Swapping residues in a nanobody against a BON domain-containing protein

The target was a BON domain-containing protein from an Armatimonadota bacterium.

Target sequence: MSIVDASMTRDLRREIAKHPVDSSRLEVHVTHGVAYLRGRLDKLRGYHEDLDLGEELARIIKVLRNKPGIRDVVCEVELGGPTLRERLAAESGLRRRRQ

Starting nanobody, numbered sequentially along the chain: QVQLQESGGGLVQAGGSLRLSCAASGGTFILLTMAWFRQAPGKAREFAAGIHPVDDSTDYEDSVKGRFTISRDNAKNTMYLQMNSLKPEDTAVYYCAAVHRVGRGVRRLPSDYSYWGKGTQVTVSS

Modelled complex:
Amino acid sequence: MSIVDASMTRDLRREIAKHPVDSSRLEVHVTHGVAYLRGRLDKLRGYHEDLDLGEELARIIKVLRNKPGIRDVVCEVELGGPTLRERLAAESGLRRRRQ
Amino acid sequence: QVQLQESGGGLVQAGGSLRLSCAASGGTFILLTMAWFRQAPGKAREFAAGIHPVDDSTDYEDSVKGRFTISRDNAKNTMYLQMNSLKPEDTAVYYCAAVHRVGRGVRRLPSDYSYWGKGTQVTVSS
């Protein structure tokens, strides 16, 4: 990774952190002006239950694509599925039916 | 993995209109760079129109500019091509294409796209 790529990667991570998402499992790399986003993007806990992660990711990508030196954004990010709590609640409902 | 399904092709007289649809499933639709390509008999597959995923900016091959309009409906995960003032030289199989790569504009080469529909025939009679 070049010094320029490393600096741009840090700038992109800083930009993403401004958005109301959990990016702790998101991988960000810049290589020759291409930003690669991989891993996961999750909802923040609490009051953002109706947040549309797809729309937030699209807003993030629009900002990143417009940064100087960024030619493209390649996005292979998985959007958060049900939380562990939500999965357990759904499984409890299924188990109740099975007796 | 993204699956694409075209519809709306058919036979139309010169000067007529058709609207093509491309329904997408899988992936994240709002992040897809999408395009229509067309392939006339005996010719290479060529770019016709494209639409950028996050700002809906568009690009058109010169011979269709002003006659074709590309659009998308994110709620329906569907891209459209409105084709007006059709000419016999518009006769081709029209393909929907998509890729998870967001640049500043739409991409014009078939090799830029990862996912393809099976195509829909458009035939324009004189």

Every structure and outcome here was predicted by a model, and no binding was measured.

The first variant carried p.Arg104Val in the binder's CDR3, where the arginine had rested against target Arg65 and hydrogen-bonded to the backbone of Arg65 and Ile70. Predicted binding was weaker than in the starting design, which remained the reference. The model found no reliable pose. Valine, short and nonpolar, probably suited these exposed backbone groups poorly.

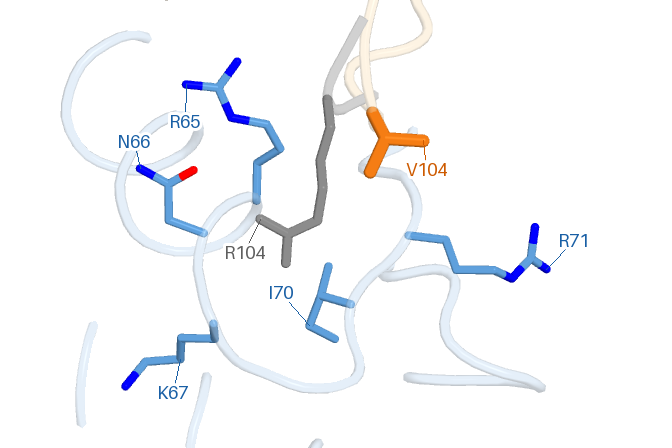
p.Arg104Val is overlaid on the reference pose near target Arg65 and Ile70, with the old side chain gray, the new one orange and the target blue. Dashes in these pictures mark polar contacts in a single prediction; the description keeps to bonds found in a majority of the models.

Next came p.Asp55Glu + p.Arg101Ile + p.Arg107Tyr. Binder Asp55, in CDR2, had formed a salt bridge with target Arg65, while Arg101 and Arg107 in CDR3 had both paired with target Asp72. The combination hurt predicted binding. Its placement was uncertain, and although losing both positive partners of Asp72 was a plausible cause, no single swap could be blamed.

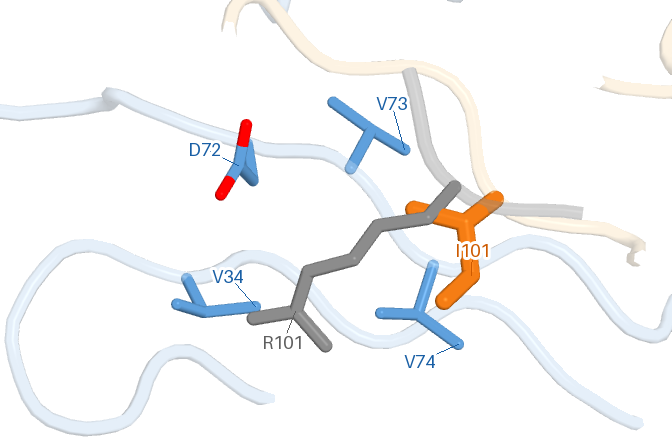
p.Arg101Ile is shown with target Asp72, Val73 and Val74.

With p.Val102Arg, CDR3 gave up a valine that had leaned on target Ile61 and shared a backbone hydrogen bond with Val73. This was likely a far poorer binder than the reference. No dependable pose emerged. A long, charged side chain probably fitted badly against nonpolar Ile61 and may have disturbed the backbone pairing.

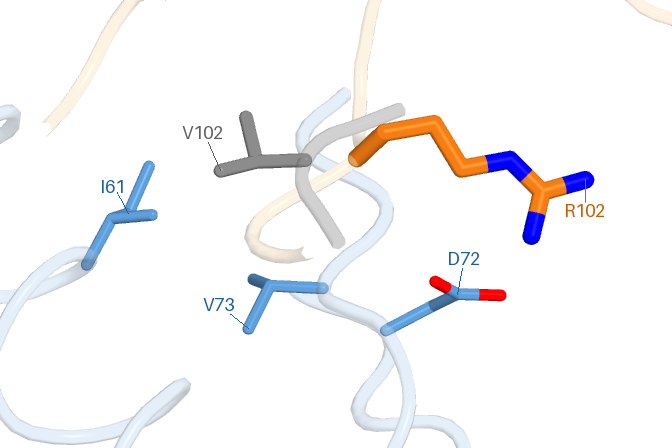
p.Val102Arg is overlaid on the reference pose beside target Ile61 and Val73.

The swap p.Arg104Gln again replaced the arginine that reached the backbone of target Arg65 and Ile70. Against the reference, predicted binding was a tie, and the swap was not kept. Glutamine only grazed target Arg65 and Arg71, while binder Thr28 gained a hydrogen bond to the backbone of target Val77. The charge thus seemed dispensable, with a flexible polar residue tolerated where valine had not been.

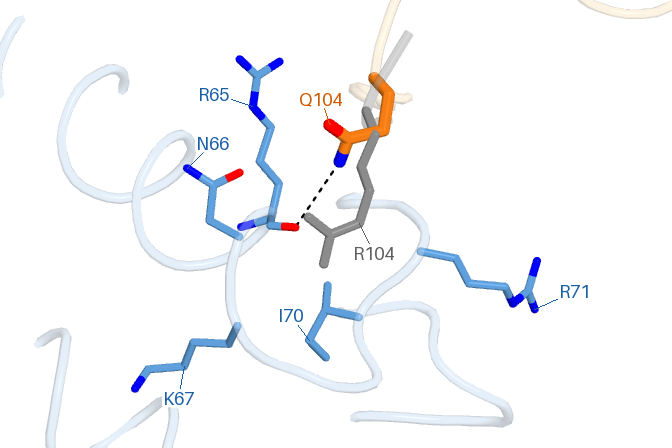
p.Arg104Gln is shown with target Arg65, Ile70 and Arg71.

In p.His100Ile, the CDR3 histidine being replaced had only brushed the target strand at Val73, Val74 and Cys75. The binder's affinity was predicted to fall. The model could not place this variant with confidence; a branched, nonpolar side chain may have been awkward beside the strand's polar backbone.

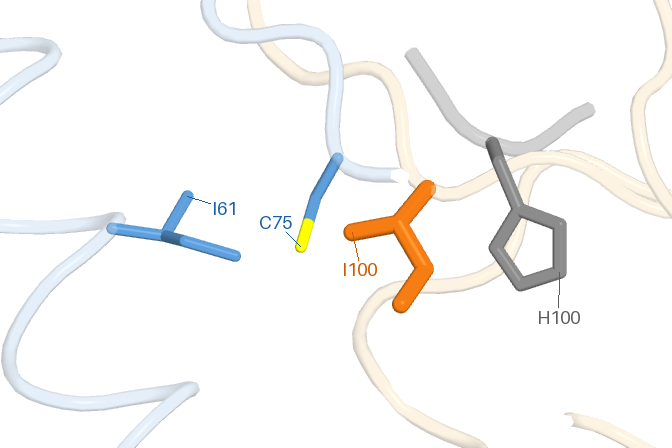
p.His100Ile is shown with target Ile61 and Cys75.

The pair p.Thr28Leu + p.Asp55Trp changed a CDR1 threonine that had skimmed target Leu79 and the aspartate paired with target Arg65. Modelled binding was severely compromised. There was no trustworthy pose to inspect. Trading a salt bridge for a bulky ring could have been costly, but the two effects were not separated.

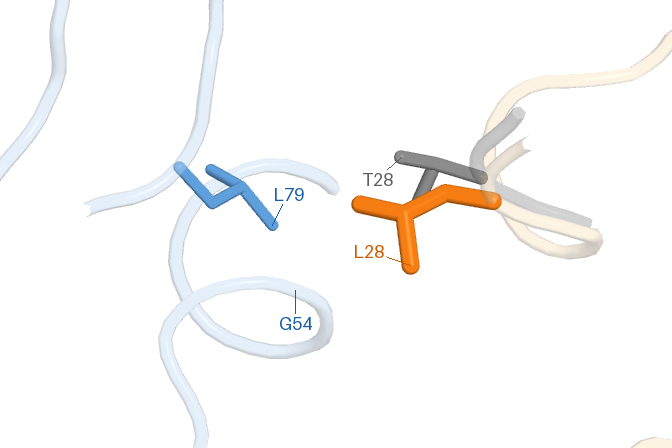
p.Thr28Leu is overlaid on the reference pose near target Gly54 and Leu79.

In p.Leu31Ile + p.Asp55Glu + p.Val102Asn, the CDR1 leucine had nestled against Leu57, Ala58 and Ile61 of the target helix, Asp55 had paired with Arg65, and Val102 had met Ile61 and Val73. The predicted association was far weaker than in the reference. The pose was unresolved. Altering both nonpolar partners of Ile61 may have undermined that patch, though the glutamate could also have contributed.

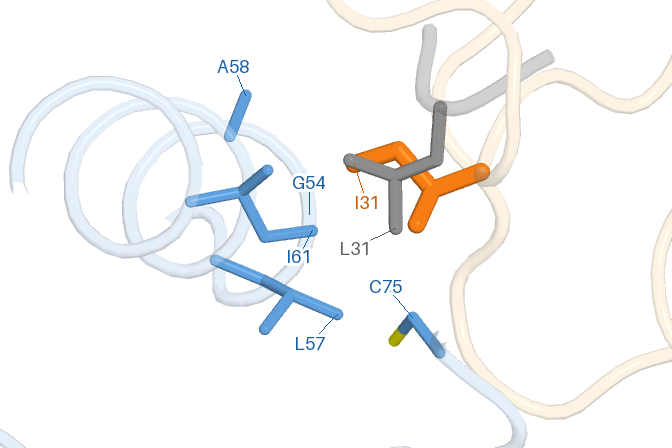
p.Leu31Ile is shown with target Leu57, Ala58 and Ile61.

Binding was then evaluated for p.Asp55Lys + p.Gly103Glu, which replaced the acidic partner of target Arg65 and a CDR3 glycine lightly touching Arg65, Arg71 and Asp72. The pair hurt predicted binding badly. No convincing pose was found. Lysine might have repelled Arg65, and glutamate might have crowded the loop or repelled Asp72.

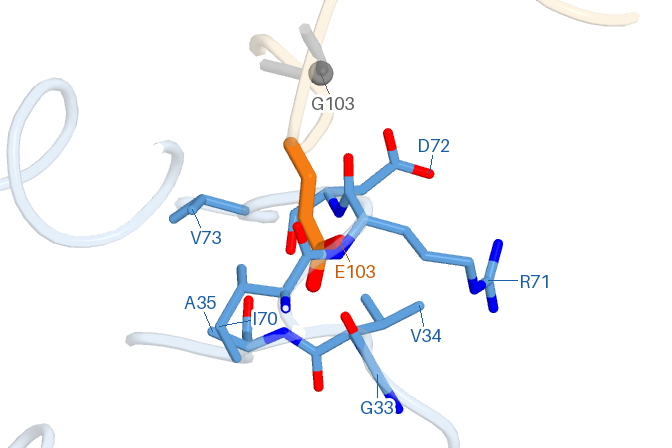
p.Gly103Glu is overlaid on the reference pose among target Ile70, Arg71 and Asp72.

The variant p.Thr28Trp + p.His100Tyr + p.Gly103Tyr changed binder residues that had made only glancing contact with target Leu79, the strand around Val74, and the area around Arg71, respectively. It was likely a much poorer binder than the reference. Its position on the target stayed uncertain. Together, the large rings may have demanded more room than the surface offered.

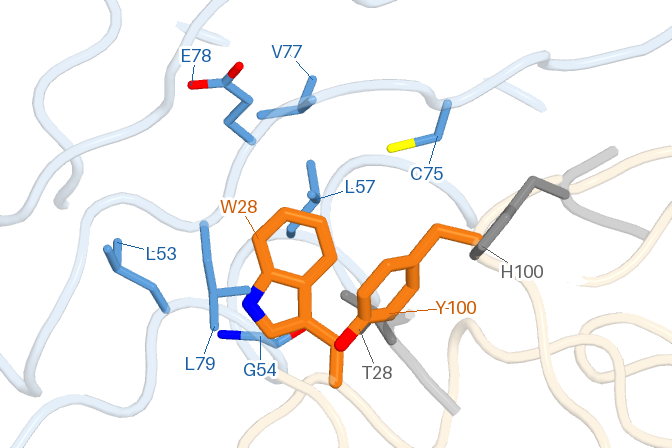
p.Thr28Trp + p.His100Tyr is shown with target Leu57, Cys75, Val77 and Leu79.

The swap p.His100Asn returned to the histidine lying loosely along target Val73 to Cys75. In predicted binding the advantage went to the variant, which became the reference. Asn100 hydrogen-bonded to the backbone of target Cys75 through both its own backbone and its side chain. A compact amide apparently complemented the strand in a way that histidine and isoleucine had not.

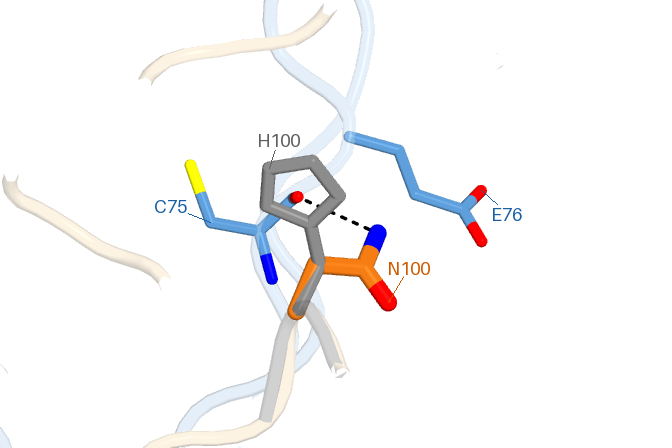
p.His100Asn is shown with target Cys75 and Glu76.

Next was p.Thr28Leu + p.Val54Ile. In the reference, Thr28 had grazed target Val77 and Leu79, and Val54 in CDR2 had rested on target Lys62. Computed affinity rose, and both swaps were carried forward. Leu28 settled against Leu79, while Ile54 reached Ile61 as well as Lys62. Extra nonpolar contact at either site could have explained the gain. The result also suggested that tryptophan, rather than leucine, had been the trouble in p.Thr28Leu + p.Asp55Trp.

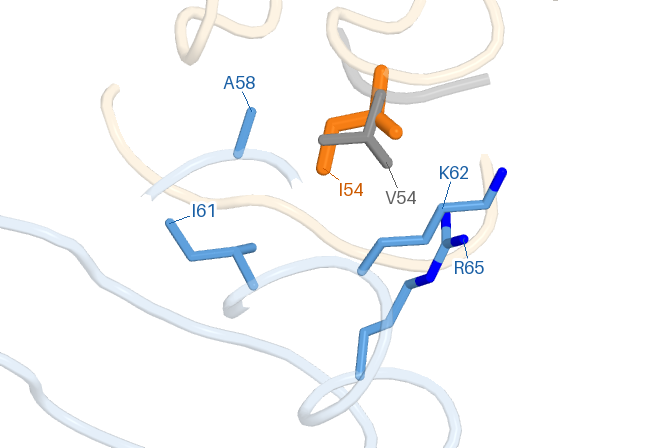
p.Val54Ile is shown with target Ala58, Ile61 and Lys62.

In p.His52Leu + p.Arg101Thr, the CDR2 histidine had scarcely met target Arg65, whereas Arg101 had lain against Asp72 and Val74 and formed a salt bridge with Asp72. Modelled binding was essentially untouched, so the reference stood. Leu52 stayed marginal, Thr101 kept the packing without the salt bridge, and binder Ile54 gained contact with target Ala58. That bridge appeared expendable, perhaps because binder Arg107 was still available to Asp72.

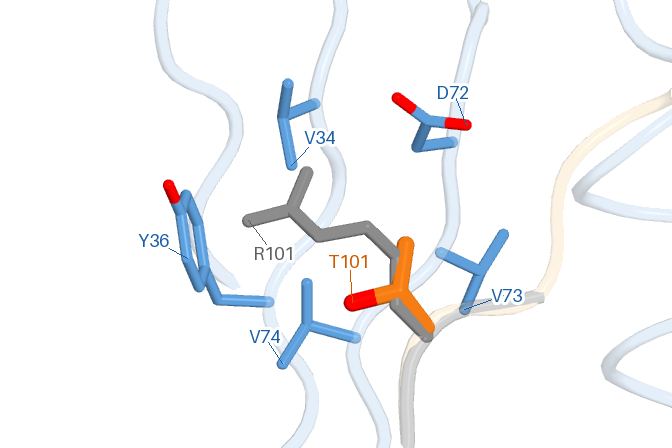
p.Arg101Thr is shown with target Asp72, Val73 and Val74.

The combination p.Ile30Ser + p.His52Leu + p.Ser57Ile involved peripheral binder residues. Ile30 in CDR1 had brushed target Gly54 and Ala58, His52 had brushed Arg65, and Ser57 in CDR2 had made no lasting contact. Predicted binding was stronger than in the reference, and the whole set was adopted. None of the new residues touched the target consistently, so their own contacts did not explain the gain. Binder Ile54 picked up target Ala58, however, and Asp55 regained its salt bridge with Arg65, which had lapsed. The loops may have shifted into a better fit.

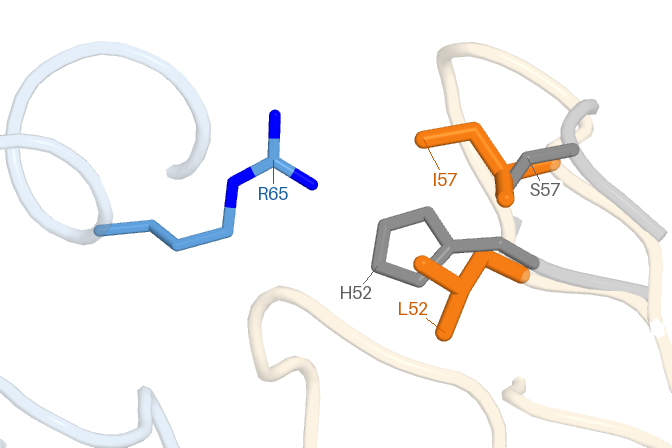
p.His52Leu + p.Ser57Ile is shown with target Arg65.

The model then assessed p.Arg101Lys + p.Gly103Phe. Arg101 had engaged target Asp72 and Val74, and the backbone of Gly103 had by now formed a hydrogen bond with Arg65. The pair greatly hurt predicted binding and was dropped. Lys101 retained only Val74, and Phe103 pressed against Asp72 without the glycine's hydrogen bond. Binder Val102 gained contact with target Arg65, while Arg104 lost a bond to the backbone of target Lys67. Since Thr101 had been tolerated, distortion of CDR3 by phenylalanine seemed the likelier cause, though it was not tested alone.

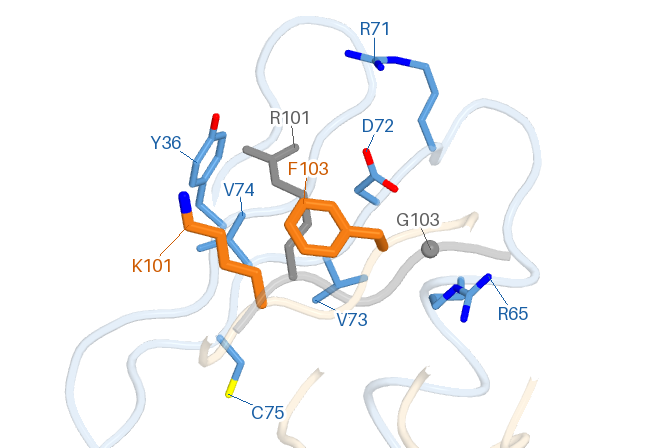
p.Arg101Lys + p.Gly103Phe is shown with target Arg65, Asp72 and Val74.

With p.Val99Thr + p.Arg101Thr, CDR3 lost a valine that had no stable target contact and the arginine lying over target Asp72 and Val74. The variant was likely on par with the reference and was not kept. Thr99 stayed out of contact, Thr101 preserved the packing, and the side chain of binder Asn100 lost its bond to target Cys75. Again, packing at position 101 seemed to matter more than charge.

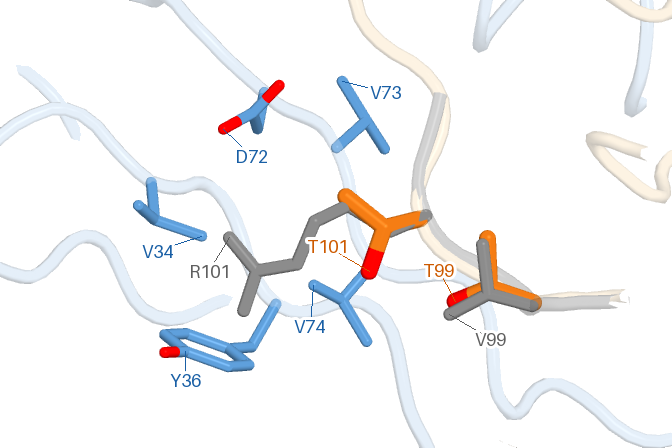
p.Val99Thr + p.Arg101Thr is shown with target Asp72, Val73 and Val74.

The swap p.Leu28Asn replaced the CDR1 leucine resting on target Leu79. In computed binding, the advantage went to the reference. Asn28 made only faint contact with Leu79, much as threonine had. Because the two side chains were similar in size, this isolated swap suggested that the nonpolar character of leucine mattered here.

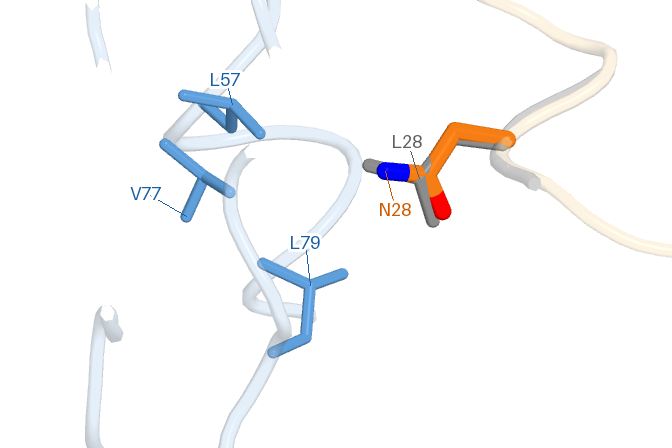
p.Leu28Asn is shown with target Leu57, Val77 and Leu79.

The best design therefore carried p.Thr28Leu + p.Ile30Ser + p.His52Leu + p.Val54Ile + p.Ser57Ile + p.His100Asn. It was predicted to bind far better than the starting nanobody, with a confidently modelled interface.

Final sequence: QVQLQESGGGLVQAGGSLRLSCAASGGLFSLLTMAWFRQAPGKAREFAAGILPIDDITDYEDSVKGRFTISRDNAKNTMYLQMNSLKPEDTAVYYCAAVNRVGRGVRRLPSDYSYWGKGTQVTVSS

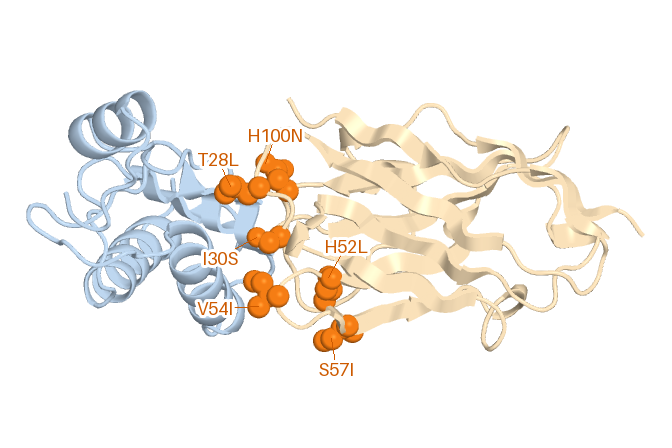
The final complex is shown with the target pale blue, the binder pale orange and the side chains that differ from the start as orange spheres.

The predictions favored a binder that covered the target's nonpolar surface with medium-sized aliphatic side chains: Leu28 on target Leu79, Leu31 and Ile54 on the helix around Ala58 and Ile61, and Val102 on Ile61. Along the target strand, they favored backbone pairing from binder Val102 to Val73 and from Asn100 to Cys75, reinforced by the small amide. Around target Arg65, the preferred design kept Asp55 as an acidic partner, Gly103 without a side chain, and a long polar residue at 104. Binder Arg107 paired with target Asp72, while position 101 accepted arginine or threonine packed on Asp72 and Val74.

The clearest things to avoid, judged by single swaps, were asparagine at binder position 28, isoleucine at 100, arginine at 102 and valine at 104. Predicted binding also fell whenever Asp55 or Gly103 was replaced, and when both arginines facing target Asp72 were removed, although those swaps always came in combinations.